# Minibinder design against an N-acetyltransferase domain-containing protein

The target was an N-acetyltransferase domain-containing protein from Paenibacillus.

Target sequence: MQTALQYTIRLMTTEEEASSIRDFFLSRDSFDDQHYTPGEIEHFQYNPFVSLREPNYNFWYAVNEQNELIGACSVFENEQKTSGYNLDYIAVHKDYRKHGIASRLFDEMLDFVRLNGGRYVLAYTCDLPEYHSVQKLFIKRGFVGVGHVPDYYYIGEGRLTFLKRM

Starting binder: MTVNLTVGKLRLLAASGDEAEIRRVARQHLGPAAKSEDDIDAFYLVMIGGPTDDEFERLAAAESPAELLRTIRRLFTSEVRERARER

Predicted complex (target, then binder):
Amino acid sequence: MQTALQYTIRLMTTEEEASSIRDFFLSRDSFDDQHYTPGEIEHFQYNPFVSLREPNYNFWYAVNEQNELIGACSVFENEQKTSGYNLDYIAVHKDYRKHGIASRLFDEMLDFVRLNGGRYVLAYTCDLPEYHSVQKLFIKRGFVGVGHVPDYYYIGEGRLTFLKRM
Amino acid sequence: MTVNLTVGKLRLLAASGDEAEIRRVARQHLGPAAKSEDDIDAFYLVMIGGPTDDEFERLAAAESPAELLRTIRRLFTSEVRERARER
């Protein structure tokens, strides 16, 4: 395409939208993962629908001019309901990266957390090299690394924990 | 159709001031109950008019498009219209 990418960011509020986000997350175009854990598969299948019933659990998504879903992001309040937040997932369709979509999705998520008086956002990602772009995104957005659990997902695939204080 | 607009989502929409987004969500959730664009306009004007916490709770309590519409109509007052014009 010789023209600039046109897209919009939307708040997810319906089951039809939740189905579209589920299908995007489960697709081969969403994440850089070589494989998903059973927990991630469950999250992708159900979390968009769960969020429709939870007051502080939201999804946003990006659509192009053909109404195709090209990115999504979600965040939820911590289990203790103490105004701490967890970044659930963020992904941009691999053919649409480097257009600022992730940054705009992140901005929507952070604006929501601020609106609700959120104290912090926690984020997790894998420590493998293919996750360096997500790690860099977190660092650019003011997250700092606060933990590392070796072999958390599988042997050889550790978990990095990042924290942004609001 | 069951309406799934929590207080959290309603506050987010209202705070955004994003007319296109608010109208899009209004069409999704008022859909079969809305008789005209006037109903969508009313939803939008209520949102940008700055609902109180109690008003958000009343909106979130709606369990159907018809109930949501009735609540919007009860909240859609001359004061709300005036505040919305100032945005």

Every structure and outcome below reflects how a computational model saw the interface, and none was measured in a lab.

## Step 1: N4H

Binder N4, in the loop before helix 1, only grazed the target's T13 and L52. The histidine variant outperformed the starting design in silico and became the incumbent. H4 brushed the same residues just as lightly, so the contacts did not explain the gain.

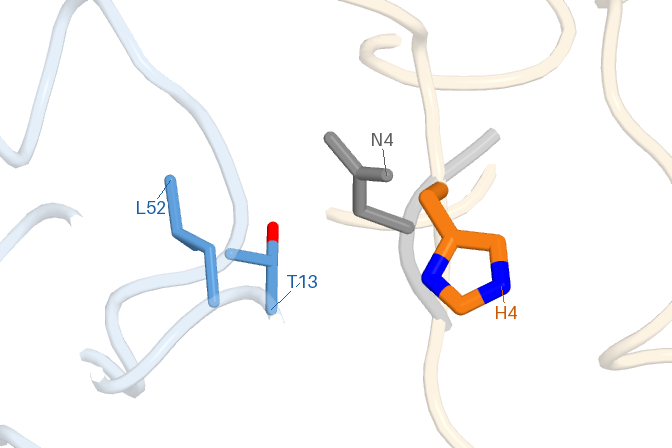
N4H near target T13 and L52, with the old side chain in gray, the new one in orange and target residues in blue. In every panel, a dashed line is a polar contact in that particular model; the description keeps to bonds found in a majority of the models.

## Step 2: H4R/K9R

Binder H4 lay at the edge of the site. K9, on helix 1, rested against target L11, T13 and L52 and hydrogen-bonded to N58 and the backbone of S51 and Y57. The calculation strongly disfavored the pair, and the binder could no longer be placed reliably. Arginine's broad, flat tip may not have fitted where lysine's compact amine did, though the two mutations could not be separated here.

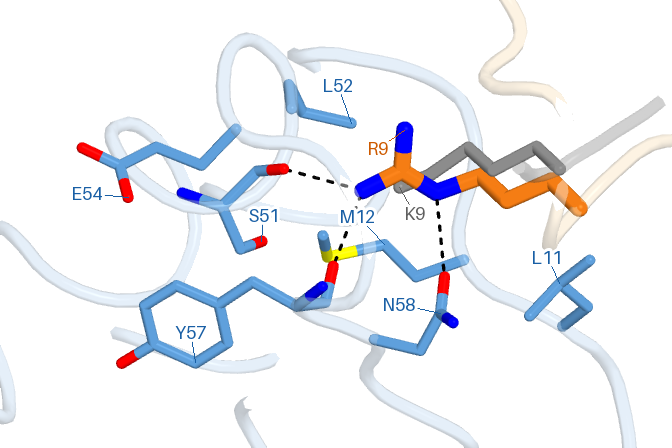
K9R among target L11, M12, S51, L52, E54, Y57 and N58.

## Step 3: G8P/H29N

Binder G8, early in helix 1, made only glancing contact with target P55. H29, on helix 2, lay against target T13 and T14 and hydrogen-bonded to the side chain and backbone of T13. This variant was favored by the calculation, and both mutations were carried forward.

P8 nestled against target P55 and F112, while N29 kept only a hydrogen bond to T13. Binder H4 settled onto target L52, and K9 moved closer to N58 but gave up its bonds to the backbone of S51 and Y57. Binder T6 lost touch with target R53. Proline plausibly supplied nonpolar surface that glycine lacked and stiffened the start of the helix, but neither mutation was tested alone.

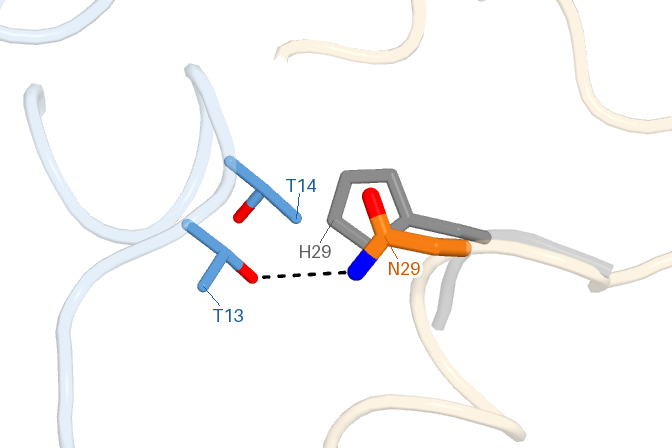
H29N beside target T13 and T14.

## Step 4: F56L

Binder F56, on helix 4, had no lasting contact with the target. The leucine variant came out level with the incumbent and was not kept. L56 also stayed clear of the target, which probably explains the tie.

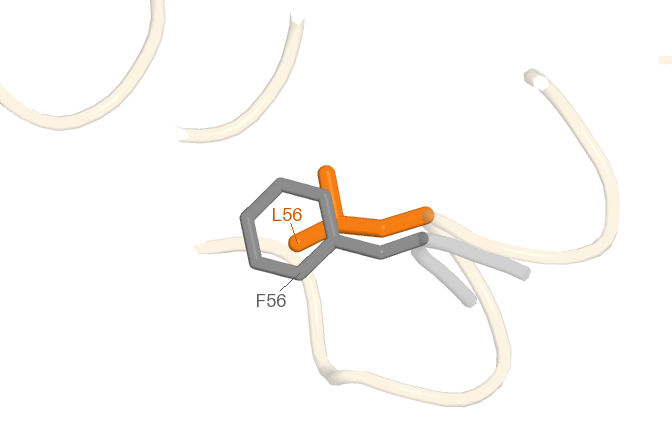
F56L, with no target residue near enough to draw.

## Step 5: H4R/N29H

Binder H4 now leaned on target L52, and N29 hydrogen-bonded to T13. The double mutant underperformed in silico and was dropped.

R4 hardly reached L52, while H29 recovered its earlier contacts with T13 and T14. Binder V3 picked up target E15 and L52, and Q28 bonded to T13, but T6 left target P55. Looser packing around L52 and P55 may have outweighed the additions, or asparagine may simply have suited position 29 better.

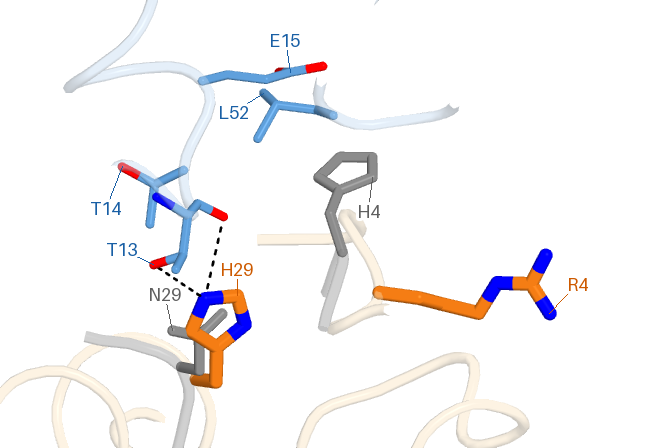
N29H and H4R with target T13, T14, E15 and L52.

## Step 6: H4Q/E21R

Binder H4 touched target L52. E21, on helix 2, lay along target R10 and hydrogen-bonded to the backbone of L11. These mutations underperformed by a wide margin, leaving the incumbent in place.

Q4 still met L52. R21 instead bonded to the backbone of target I9 and formed a salt bridge with E108, and binder R24 lost its own bond to the L11 backbone. The charge reversal was the likelier cause, since it removed an acid from between target R10 and binder R24, both positive, although H4Q may have contributed.

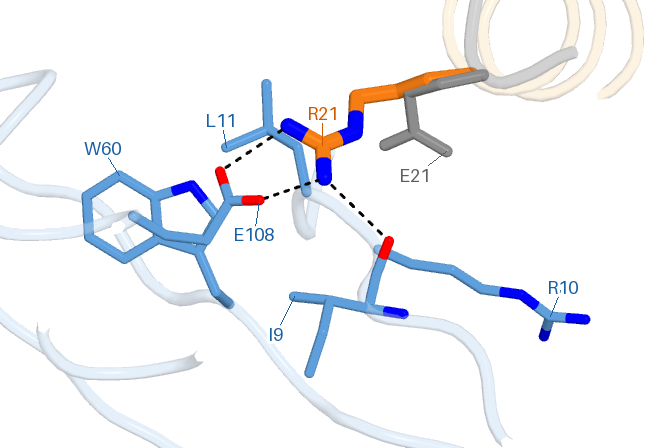
E21R with target I9, R10, L11, W60 and E108.

## Step 7: A42L

Binder A42 sat on helix 3 without consistently touching the target. The calculation had no real preference between alanine and leucine, so A42 stayed. Even the longer side chain found no steady partner on the target.

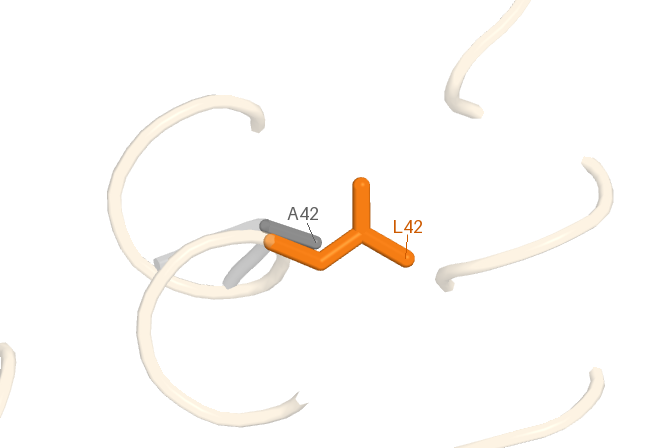
A42L, with no target residue within drawing range.

## Step 8: P8W/A15M

On binder helix 1, P8 fitted against target P55 and F112, and A15 against L115. The calculation heavily disfavored the variant, which was discarded.

W8 kept P55 and reached N56 and N116 but lost F112, while M15 remained on L115. Binder T6, K9 and L12 lost their packing with target P55, N58 and L115, respectively. Losses spread along the helix suggested that one or both larger side chains had propped it away from the surface.

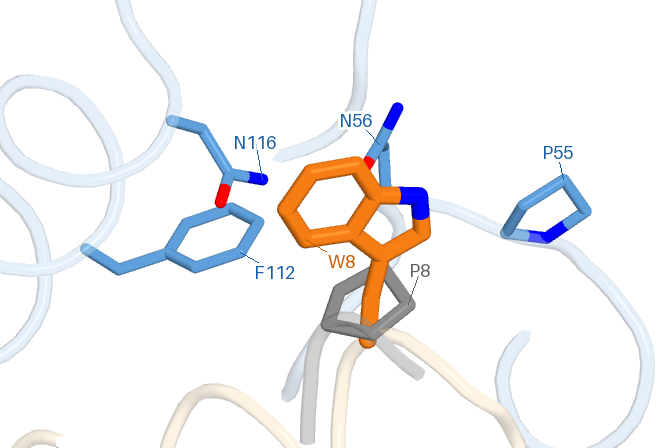
P8W with target P55, N56, F112 and N116.

## Step 9: R11F/A15F

Binder R11 and A15, a turn apart on helix 1, both touched target L115. With phenylalanine at both positions, the design underperformed the incumbent and was set aside. Each ring contacted L115 and gained no other partner. Crowding around that leucine was possible, but the contacts gave no clear reason for the decline.

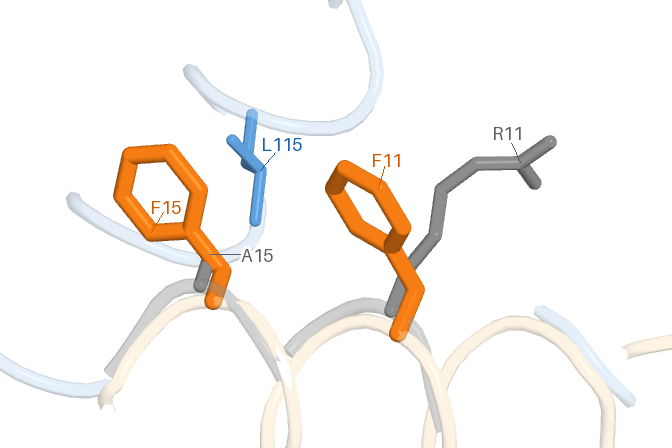
R11F and A15F next to target L115.

## Step 10: K9R/R24L

Binder K9 lay against target L11, T13 and N58 and hydrogen-bonded to N58. R24, on helix 2, ran alongside target R10 despite their like charges, bonded to the L11 backbone and formed a salt bridge with E17. The variant fell far behind in silico, with no trustworthy binding mode.

Leucine could supply neither of R24's polar interactions, a likely cost even with the repulsion from R10 removed. K9R had also been present when the pose was lost in step 2, which cast suspicion on it without isolating it.

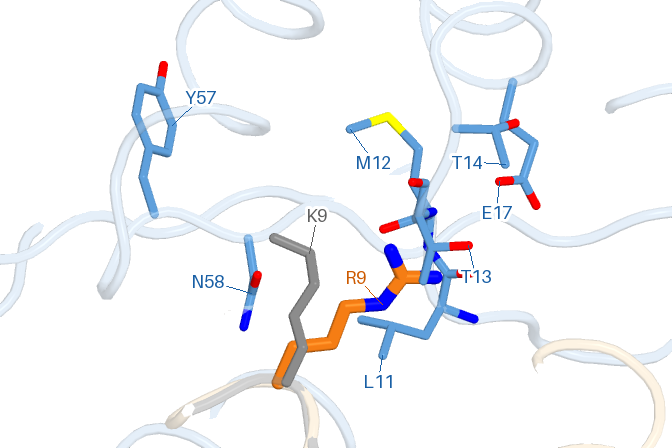
K9R, with the variant overlaid on the earlier design's pose, among target L11, M12, T13, T14, E17, Y57 and N58.

## Step 11: T6I/V25K

Binder T6, in the loop before helix 1, rested on target P55, and V25, on helix 2, covered target T13. The pair was sharply disfavored by the calculation, which left the binder's position uncertain. A long, charged lysine may have been hard to accommodate in valine's place. Alternatively, losing the threonine hydroxyl may have unsettled the start of helix 1.

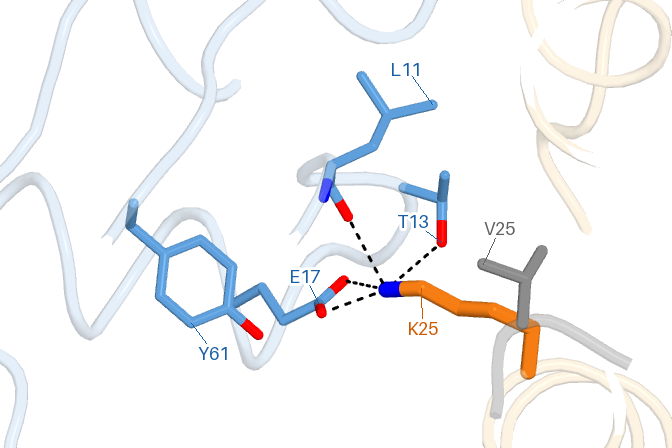
V25K with target L11, T13, E17 and Y61.

## Step 12: L12I

Binder L12, on helix 1, sat in a hydrophobic patch formed by target L11, W60, F112 and L115. Isoleucine performed about as well in silico and was not adopted.

I12 kept F112 and L115 but traded L11 and W60 for D111. Binder L13 lost target L11, and A15 lost L115. The tie suggested that this patch tolerated some variation in how a nonpolar side chain filled it.

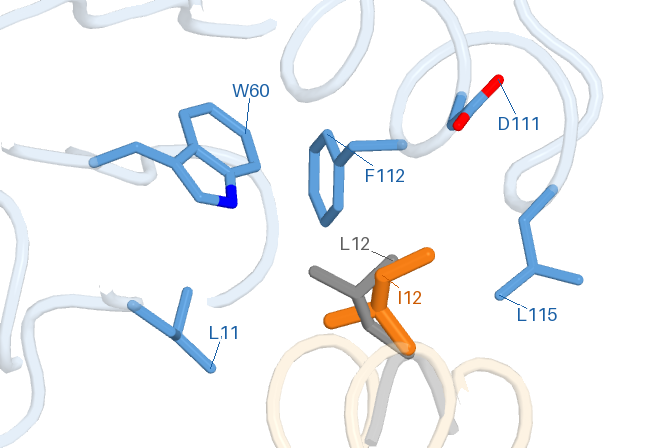
L12I with target L11, W60, D111, F112 and L115.

## Step 13: L13E/Q28Y

Binder L13, on helix 1, contacted target L11. Q28, on helix 2, touched target T14 and hydrogen-bonded to E17. The variant underperformed severely, and the model found no convincing placement for it. Glutamate would have put a charge against a nonpolar leucine, and tyrosine may have been too bulky to reproduce glutamine's bond. Either could have been responsible.

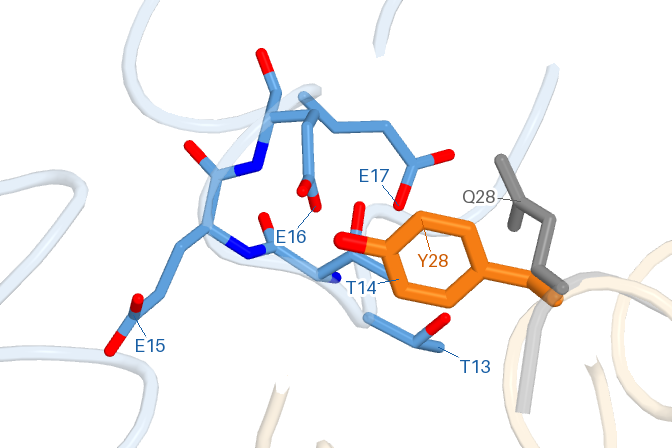
Q28Y, with the variant overlaid on the earlier design's pose, near target T13, T14, E15, E16 and E17.

## Step 14: R11N

Binder R11 lay against target L115. Asparagine was neither favored nor disfavored, and the incumbent kept its arginine. The shorter N11 only skimmed L115, implying that this contact had contributed little.

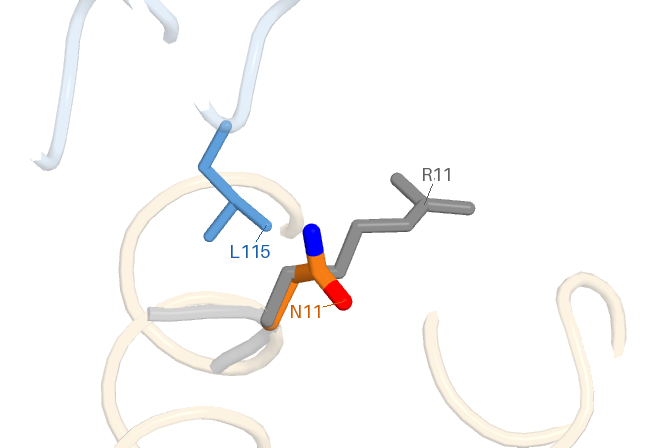
R11N beside target L115.

## Step 15: L12Y/R70A

Binder L12 occupied the patch of target L11, W60, F112 and L115, whereas R70, on helix 5, had no persistent target contact. This combination outperformed the incumbent in silico and replaced it.

Y12 retained L11, W60 and F112, let go of L115 and added hydrogen bonds to W60 and E108. Binder R11 gained a hydrogen bond to target N116, and L13 lost target L11. Tyrosine seemed well matched to the patch, with a ring for the nonpolar surface and a hydroxyl for the polar groups at its edge. A70 stayed away from the target, making L12Y the more plausible source of the gain, although it was not tested alone.

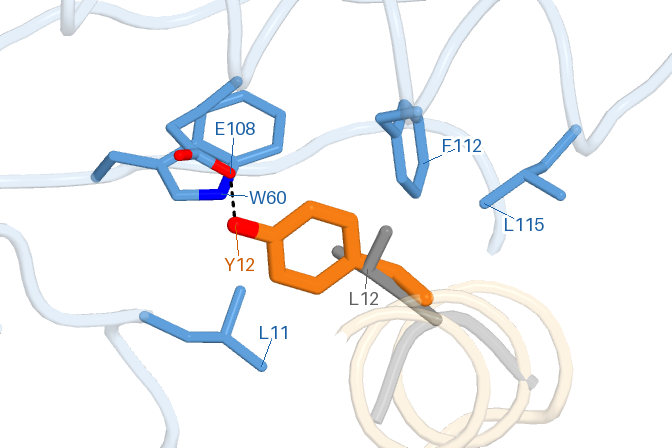
L12Y with target L11, W60, E108, F112 and L115.

## Step 16: A26G/I72T

Neither binder A26, on helix 2, nor I72, on helix 5, engaged the target steadily. The variant roughly matched the incumbent and was not retained. G26 and T72 likewise stayed off the interface, and any cost to helix stability or core packing did not show in the outcome.

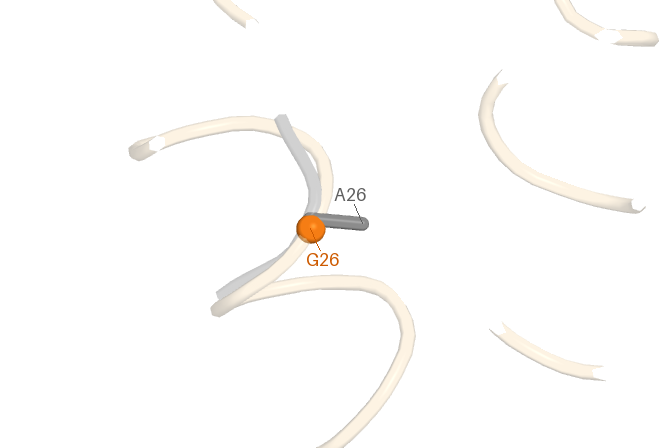
A26G, with no target residue close enough to show.

## Step 17: A26G

This step changed only binder A26, which had no regular partner on the target. The calculation was again indifferent, and alanine remained. G26 made no steady contact, and the result suggested that the preceding tie had not hidden large opposing effects.

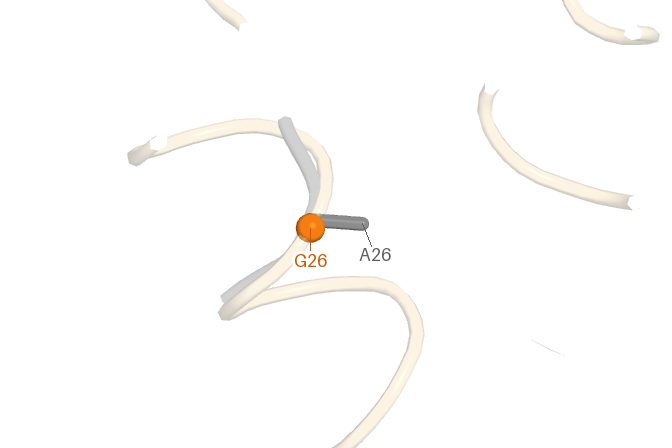
A26G as a single mutation, with no target residue in range.

## Step 18: E21W

Binder E21 lay along target R10 and hydrogen-bonded to the L11 backbone. Tryptophan was strongly disfavored by the calculation and was not kept.

W21 touched L11 but lost both of glutamate's interactions. Binder R24 lost its bond to the L11 backbone, V25 left target T13, and Y12 no longer bonded to target W60. New contacts from binder K9, R11 and Y12 to target T13, L115 and the E108 backbone did not compensate. This single mutation showed that position 21 mattered in the model. As with E21R, losing the acid probably disrupted the polar network at target R10 and L11.

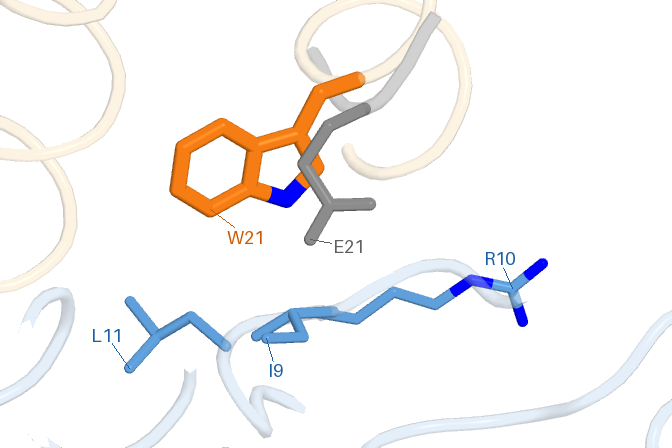
E21W with target I9, R10 and L11.

## The best design and what the target wants

The best design was the incumbent from step 15, carrying N4H/G8P/L12Y/H29N/R70A. It far outperformed the starting binder in silico, and its interface was predicted with confidence.

Final binder: MTVHLTVPKLRYLAASGDEAEIRRVARQNLGPAAKSEDDIDAFYLVMIGGPTDDEFERLAAAESPAELLATIRRLFTSEVRERARER

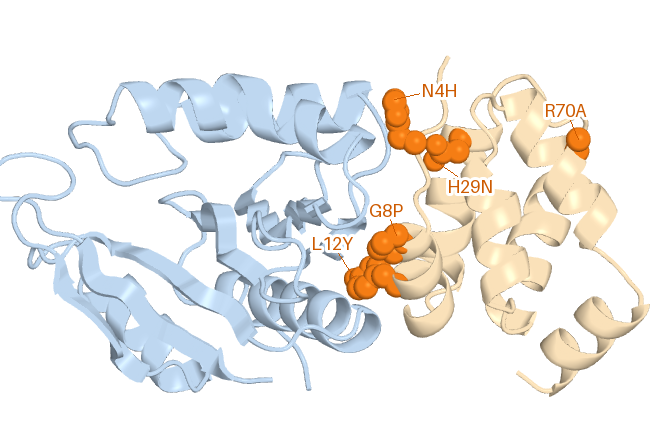
The final complex, with the target in pale blue, the binder in pale orange and side chains that differ from the start as orange spheres.

The predictions favored an interface carried by binder helices 1 and 2 and the loop leading into them. In that loop, histidine was preferred to asparagine at position 4, beside target L52, while L5 and T6 met target T13 and P55. On helix 1, the favored design placed a compact proline at 8 against target P55 and F112, lysine at 9 bonded to N58, and a small alanine at 15 against L115. Position 12 suited a hydrophobic side chain, and tyrosine, which could also bond to target W60 and E108, appeared in the best design.

On helix 2, the clearest predicted preference was for glutamate at 21, beside target R10 and bonded to the L11 backbone. The favored arrangement also had R24 and Q28 supplying polar partners for target E17, a small nonpolar V25 over T13, and N29 bonded to that threonine. These positions were only changed in pairs, so their individual roles were less certain.

The predictions argued against replacing binder E21 with a basic or bulky aromatic residue. On evidence from double mutants, they also discouraged arginine at 4 or 9, large side chains at 8, 15 or 28, new charges at 13 or 25, isoleucine at 6 and leucine at 24. Mutations away from the interface at 26, 42, 56 and 72 made little difference, and additional contacts alone were no guarantee of better predicted binding.